# Minibinder variants against UniProt B1L550

The target is the protein with UniProt accession B1L550.

Target sequence: MRLPEELLERARDIHSEAPSHRIKLDRVGSFGLKVPVEFKGFLLLAEADVWVSLPEGRRGVDLSRQVEAIYELSNPPKDPFSLCREAAISLLEKLNYADSSGVSIRFDAPLQDGESLKYYGVEISSIASDEIINKIRVEILGMTACPCTAELIRAYKSSEIAATHTQRSLGILEVSTKAEHPDPDKLASIIERAMSSPLRTYTKRPDEGGLVIRSLSNARLAEDVVREMIHLFLEEFGHLPEDTHILAAVRSMESVHMHDIYAERSFSLDEIRKEISSH

Starting binder sequence: STIEVQVIVQGKEVYIFIYFDGVPEEVKEKVLEKLLEEIRKIAEELGVTIEYTIYVENGEIRVRIYVKGDDPEKLLEAIARIIELAAELAKKLGDPERAKELKERAKEYIERLKKE

Here is the predicted structure of the unmutated complex.
Amino acid sequence: MRLPEELLERARDIHSEAPSHRIKLDRVGSFGLKVPVEFKGFLLLAEADVWVSLPEGRRGVDLSRQVEAIYELSNPPKDPFSLCREAAISLLEKLNYADSSGVSIRFDAPLQDGESLKYYGVEISSIASDEIINKIRVEILGMTACPCTAELIRAYKSSEIAATHTQRSLGILEVSTKAEHPDPDKLASIIERAMSSPLRTYTKRPDEGGLVIRSLSNARLAEDVVREMIHLFLEEFGHLPEDTHILAAVRSMESVHMHDIYAERSFSLDEIRKEISSH
Amino acid sequence: STIEVQVIVQGKEVYIFIYFDGVPEEVKEKVLEKLLEEIRKIAEELGVTIEYTIYVENGEIRVRIYVKGDDPEKLLEAIARIIELAAELAKKLGDPERAKELKERAKEYIERLKKE
Repeated sequence: MRLPEELLERARDIHSEAPSHRIKLDRVGSFGLKVPVEFKGFLLLAEADVWVSLPEGRRGVDLSRQVEAIYELSNPPKDPFSLCREAAISLLEKLNYADSSGVSIRFDAPLQDGESLKYYGVEISSIASDEIINKIRVEILGMTACPCTAELIRAYKSSEIAATHTQRSLGILEVSTKAEHPDPDKLASIIERAMSSPLRTYTKRPDEGGLVIRSLSNARLAEDVVREMIHLFLEEFGHLPEDTHILAAVRSMESVHMHDIYAERSFSLDEIRKEISSH
Repeated sequence: STIEVQVIVQGKEVYIFIYFDGVPEEVKEKVLEKLLEEIRKIAEELGVTIEYTIYVENGEIRVRIYVKGDDPEKLLEAIARIIELAAELAKKLGDPERAKELKERAKEYIERLKKE
């Protein structure tokens, strides 16, 4: 049923009224929108959140204009980074009472894995005000091998190759910068290279054995995985603005424990360089 | 009549939105002609790329301006000059308080340049 459009002239514009409590809001938005994106030649279904700030003197946000801002830009499908940034700018243009806007886009990114594909999690966002701040979070699973158990077994058997427990570990890199979003494939590669071994979609027996041997030969504490992630990140992305903020973390689903191990470090590029150069 | 200006800066790219409200119909063409002529001059004099879109929303003029250039000093100067143009238009449209506010905002962009 479609209501007559002439009713718009008679109805109060509730959104433009002043609220009874004059309190500004930081994020008012539409969350969980489905949007198509094109990434590395793949058409992917992504999930998006859009929001704006709301000044203390305005009662509500024009929600249909928020949804319009991103959907107008999503057809035809385009690269998610351009969509994210352009939608954030469009939100401020369309909702000119806001002093900031934000867009987040989440998708599973394909990564070549032999003759198959594997996927890793990507969430990007752009926060627009008088500047644009771009944020990206990449999550990818890898394999870790415990060096403590490996050393104990080596001491027991006097063997060069130690047995140890291996497990899946979730590696996380999150970057917030005034520059363009870092390439998610490069972030995923940094995480995988910091692990004891990458995970595969599937393997045949000879390849599976090689994967296990690689992880045993490259056993690392969760703490050292995080340190290696930071080292590799600085090599690849040390050129980003000094106030770029990074979080590097690992959650290890330890196969011999009922609980997970977690390690994390957050820093700005300025901060970490001073820390490293002091030693 | 009133004018609002919003500026978004990312690296070598700048987005400027100008919102006109209550511009009398008889002067709309003159206001737009002045705006576009000065924008063209700014692009030529500073060597920056300027692209713009003019549209109407609820009977009111809206202007989207995209500025790109390799020299941050030229970008900040372009921003300041576009805001000063908006201030001049606000004064001609009978809003000297807005013109004053816009001139002060333009000055702030030039001061940012000196700090970098």

All structures and outcomes described here are model predictions, not experimental measurements.

## The binder sheet facing target Arg85 to Asn96

Model output for Y15M+Y19K shows impaired binding relative to the starting design, which serves as the first template. Both mutations lie on binder strand 2. In the template, Tyr15 hydrogen-bonds to target Arg85 and rests against Ile89, while Tyr19 hydrogen-bonds to the backbone of target Glu93 and contacts Asn96. The variant cannot be placed reliably on the target, so its contacts are unknown. Removing two aromatic rings plausibly weakens the sheet's fit to the target helix, but the mutations cannot be judged separately. The template is unchanged.

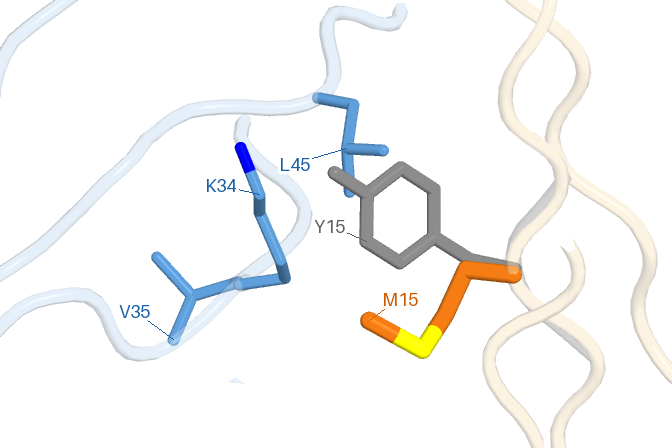
Y15M is shown near target Lys34, Val35 and Leu45, with the old binder overlaid on the new pose, the old side chain in gray, the new one in orange and target residues in blue. Here and below, any dashes link polar atoms that lie close in one sampled model; the text counts only contacts that most of the models share.

Variant E4Q+Y15W is predicted to be affinity-enhancing. On binder strand 1, Glu4 has no stable partner, whereas Gln4 hydrogen-bonds to the backbone of target Asn96. Binder Trp15 gives up the tyrosine's hydrogen bond but spreads its larger ring over target Arg85, Ile89 and Ile132, and binder Gln10 gains a hydrogen bond to Arg85. The gain could come from the neutral amide, the broader ring or both. This variant becomes the template.

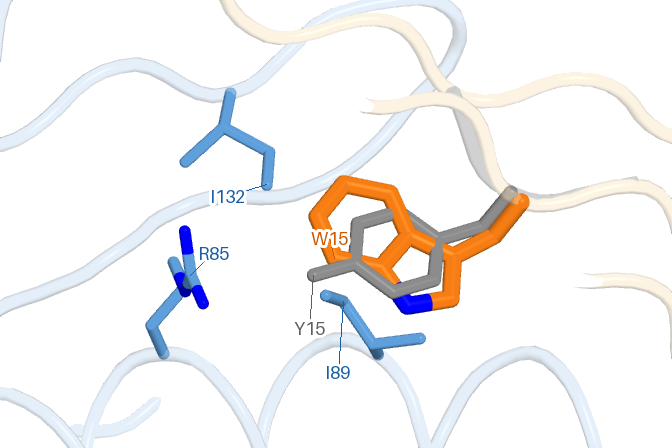
Y15W is shown with target Arg85, Ile89 and Ile132.

## Contacts around target Leu92 and Glu93

The computed effect of I8L on binding is strongly detrimental. Ile8, on binder strand 1, sits among target Ile89 and Leu92 on the helix and Glu131 and Ile132 on a neighboring segment. With leucine, the model finds no dependable binding arrangement. The two side chains are similar in size and hydrophobicity, so shape probably matters: the β-branched isoleucine may fit this space better and favor the strand conformation. Ile8 is retained.

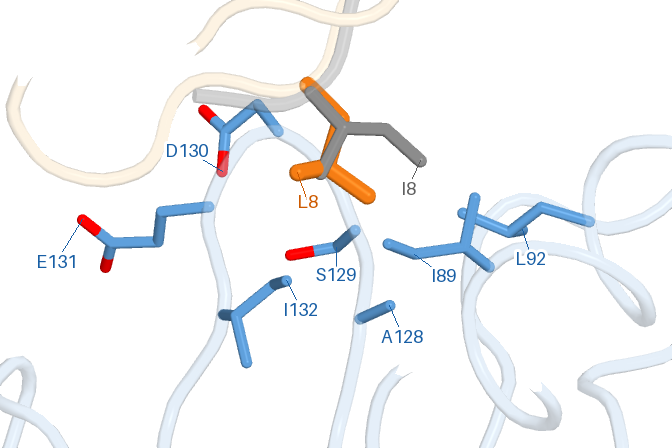
I8L is shown with target Ile89, Leu92 and Ala128 through Ile132.

Model output for I8F shows greatly impaired binding. The complex is again too uncertain to reveal what replaces the contacts of binder Ile8. A rigid phenyl ring may be too bulky here, although the leucine result suggests that size is only part of the requirement. The template keeps isoleucine.

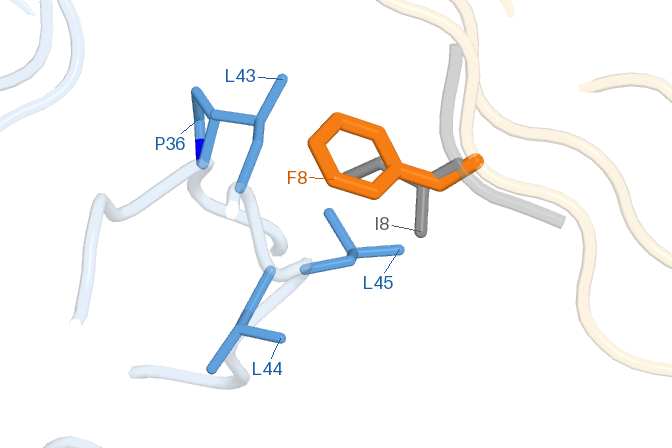
I8F is shown near target Pro36, Leu43, Leu44 and Leu45, with the old binder overlaid on the new pose.

Variant Y19E is predicted to be strongly affinity-lowering. It removes the binder ring that lies against target Asn96 and the hydroxyl that bonds to the Glu93 backbone, and no reliable complex emerges. A charged glutamate cannot donate that hydrogen bond and may be repelled by Glu93. The earlier variant carrying Y19K is also consistent with a need for tyrosine, though it includes a second mutation. Tyr19 stays.

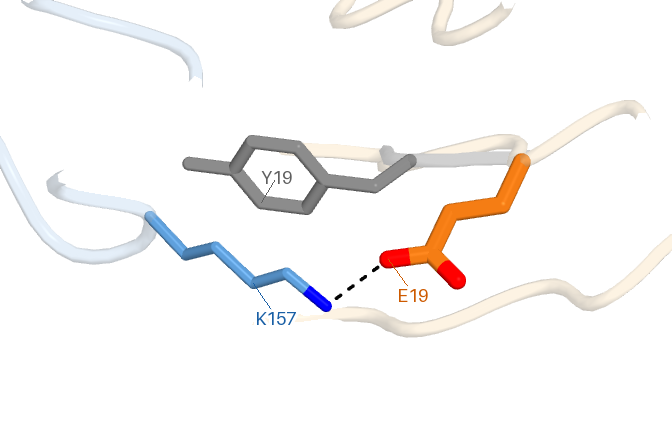
Y19E is shown near target Lys157, with the old binder overlaid on the new pose.

## Binder strand 1 beside target Asp130 to Ile132

The modelled effect of Q10W on binding is strongly favorable. Binder Gln10 hydrogen-bonds to target Arg85 and contacts Ile132. Trp10 instead lies against Arg85, Ile132 and Glu180, and hydrogen-bonds to the backbone of target Lys178. The indole offers both a broad surface and an NH donor, which probably lets it tie these separate target segments together. That appears to outweigh the loss of two other contacts with Arg85, a salt bridge from binder Glu13 and packing by binder Trp15. Q10W joins the template.

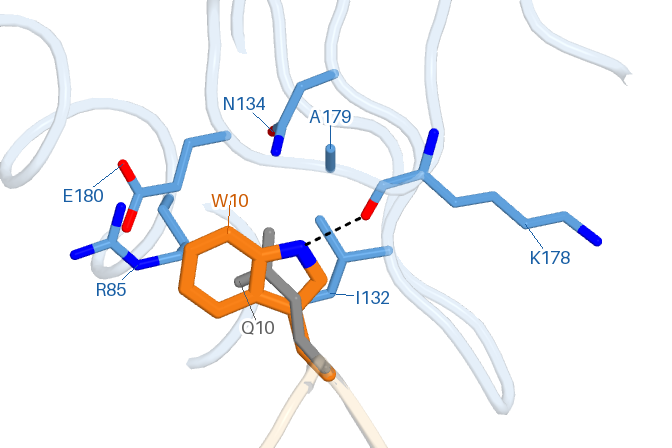
Q10W is shown with target Arg85, Ile132, Asn134 and Lys178 through Glu180.

Model output for V9R shows essentially unaltered binding. Binder Val9 pairs with target Asp130 through a hydrogen bond between backbones, and Arg9 keeps this bond and adds another to Ile132. Elsewhere, binder Trp10 and Tyr19 gain contacts with target Ala179 and Glu93, respectively, and binder Arg112 forms a salt bridge with target Glu131. Position 9 interacts through its main chain, which may explain why it tolerates such a different side chain. The template keeps Val9.

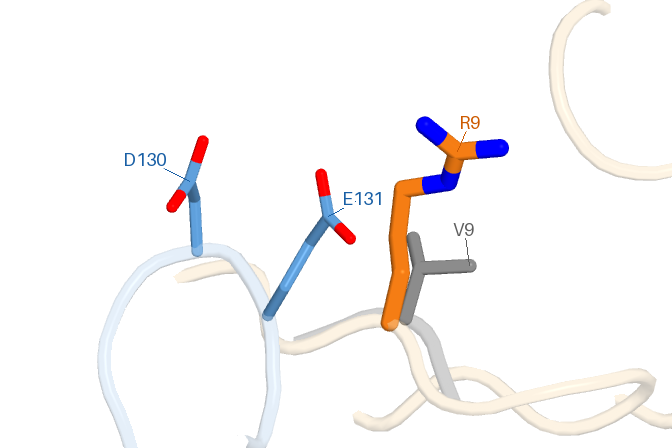
V9R is shown with target Asp130 and Glu131.

## The target loop around Asn96

Variant D21Y is predicted to be affinity-preserving. Asp21, on binder strand 2, makes no persistent contact with the target. Tyr21 reaches far enough to hydrogen-bond to target Asn96, and binder Trp10 gains contact with target Ala179. A peripheral hydrogen bond may do little more than replace one with water. The mutation is not carried forward.

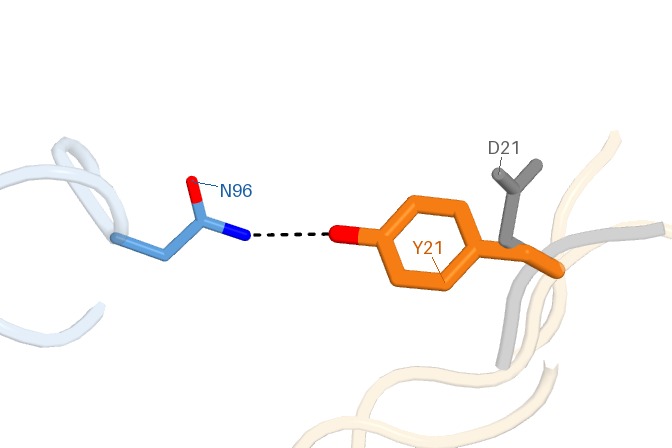
D21Y is shown with target Asn96.

The computed effect of Q4L on binding is roughly neutral. Binder Gln4 hydrogen-bonds to both the backbone and the side chain of target Asn96, whereas Leu4 only grazes that residue. Binder Arg62 gains packing and a salt bridge with target Glu93, while binder Tyr55 loses its hydrogen bond to Glu93 and binder Glu57 its salt bridge with target Arg65. Either the Gln4 bonds contribute little or these shifts offset their loss. Gln4 remains in the template.

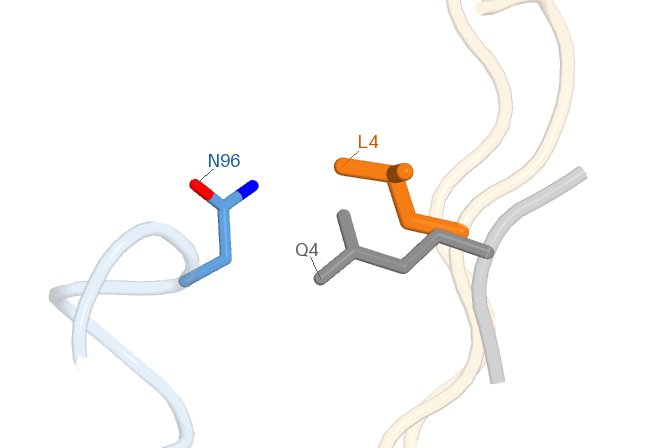
Q4L is shown with target Asn96.

Model output for D21F shows little change in binding. Where binder Asp21 has no stable partner, Phe21 makes only marginal contact with target Asn96, and binder Trp10 again reaches target Ala179. Aspartate, tyrosine and phenylalanine perform alike, suggesting that neither a ring nor a hydrogen bond adds much at position 21. Asp21 is retained.

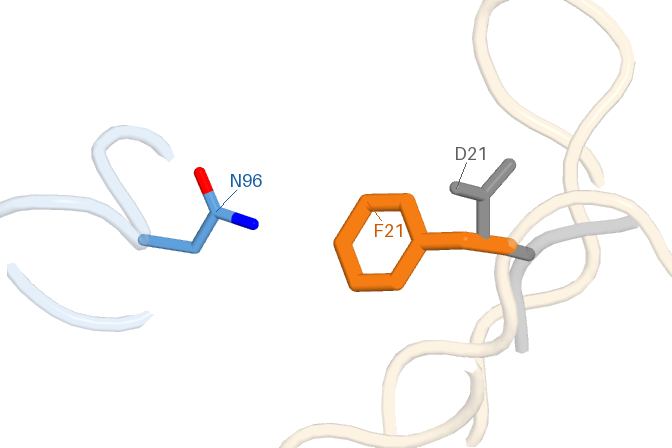
D21F is shown with target Asn96.

Variant Q6K is predicted to be affinity-enhancing. Gln6, on binder strand 1, only brushes target Leu92 and Ala98. Lys6 lies along Leu92 and Asn96 and hydrogen-bonds to the backbones of Leu92, Leu95, Asn96 and Ala98. The target helix gives way to a loop here, and such helix ends leave carbonyl oxygens available to a positively charged donor. Capping by the lysine's ammonium group is therefore a likely source of the gain. Binder Tyr19 also gains packing against target Glu93, while binder Gln4 loses its bond to the Asn96 side chain. Q6K enters the template.

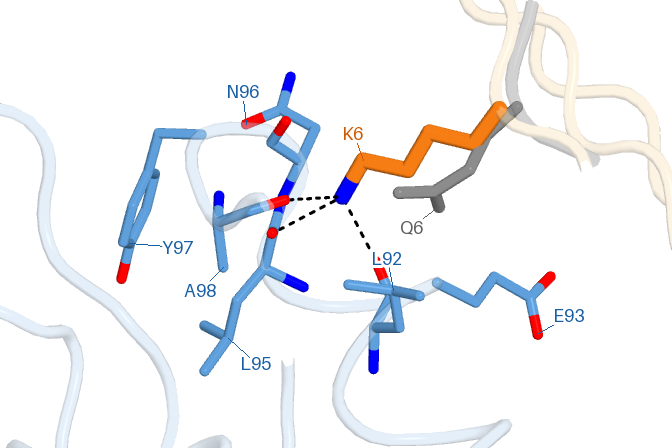
Q6K is shown with target Leu92, Glu93 and Leu95 through Ala98.

The modelled effect of K6M on binding is detrimental. Binder Met6 preserves the packing against target Leu92 and Asn96 but makes none of the lysine's hydrogen bonds. Binder Gln4 regains its bond to the Asn96 side chain, while binder Ile8 and Tyr19 lose packing against target Glu131 and Glu93, respectively. Since both methionine and glutamine fall short of lysine, the advantage probably lies in a charged donor on a long chain. The template keeps Lys6.

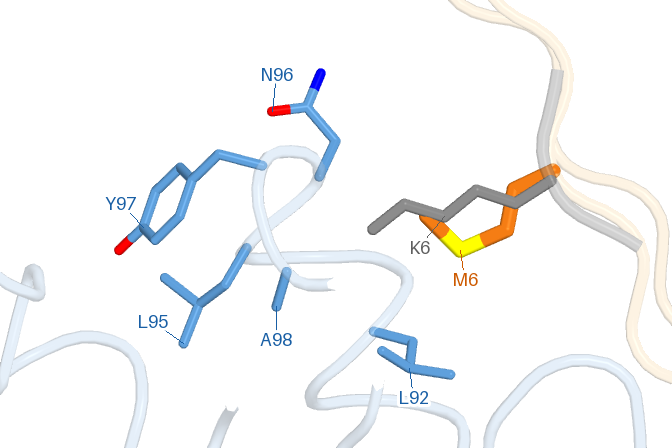
K6M is shown with target Leu92 and Leu95 through Ala98.

## Binder strands 3 and 4 near target Glu93 and Asn96

Model output for Y55K shows about the same binding as the template. Tyr55, on binder strand 3, hydrogen-bonds to target Glu93. Lys55 loses that bond and brings its positive charge close to target Lys94. Meanwhile, binder Arg62 gains packing and a salt bridge with Glu93, and target Asn96 gains a hydrogen bond from binder Glu60 while losing packing from binder Gln4. These gains and losses may cancel. Tyr55 is retained.

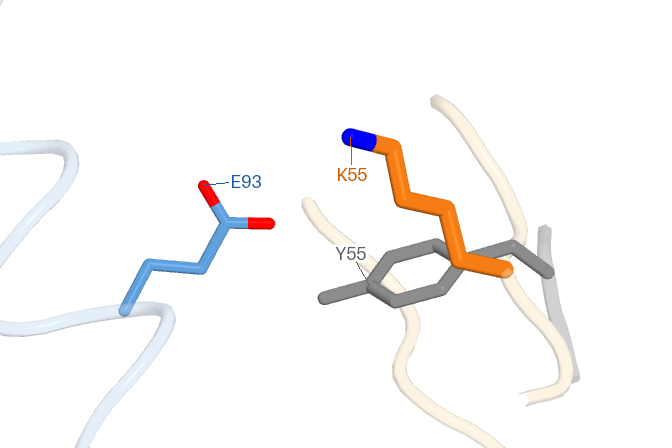
Y55K is shown with target Glu93.

Variant R62H is predicted to be affinity-lowering, though with some uncertainty. Arg62, on binder strand 4, has only slight contact with target Asn96, and His62 has no lasting target contact, although binder Glu60 gains a hydrogen bond to Asn96. These small changes do not explain the result well. Arg62 pairs with target Glu93 in the Q4L and Y55K variants, an option that the shorter, mostly neutral histidine may lack. The template keeps Arg62.

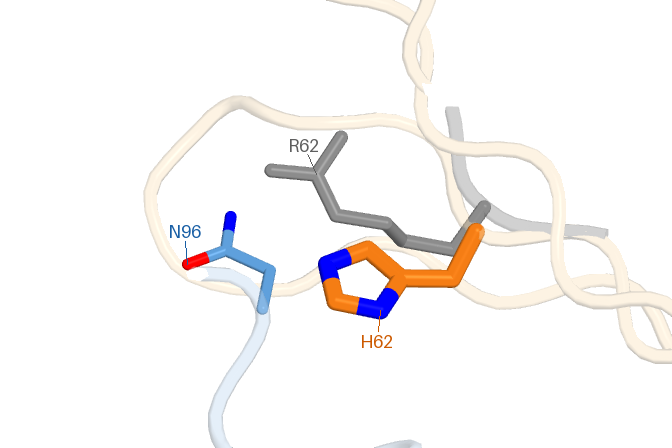
R62H is shown with target Asn96.

## The whole interface

The best design overall is E4Q+Q6K+Q10W+Y15W. It is predicted to bind far better than the starting design, and its interface is modelled with confidence.

Final binder sequence: STIQVKVIVWGKEVWIFIYFDGVPEEVKEKVLEKLLEEIRKIAEELGVTIEYTIYVENGEIRVRIYVKGDDPEKLLEAIARIIELAAELAKKLGDPERAKELKERAKEYIERLKKE

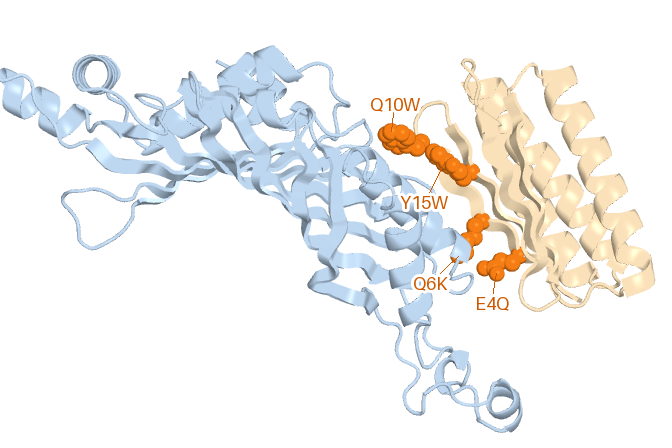
The final complex is shown with the target in pale blue, the binder in pale orange and the side chains that differ from the start as orange spheres.

The predictions favor a binder sheet that covers the target helix from Arg85 to Glu93, anchored by three side chains on strand 1. Position 6 calls for a long, positive donor, lysine, to meet the backbone at the helix end. Position 8 calls for the hydrophobic, β-branched shape of isoleucine. Position 10 calls for a large ring with a donor, tryptophan, to span target Arg85, Ile132 and the Lys178 loop.

On binder strand 2, the favored design places aromatic Trp15 and Phe17 against target Ile89, and Tyr19 against the backbone of target Leu92 and Glu93. Binder Arg64 and Glu57 add salt bridges to target Glu93 and Arg65. Among these supporting residues, only Tyr19 is tested in isolation. Binder positions 4, 9, 21 and 55 tolerate the single mutations tried.

The predictions argue against leucine or phenylalanine at position 8, glutamate at position 19, an uncharged glutamine or methionine at position 6 and, less firmly, histidine at position 62.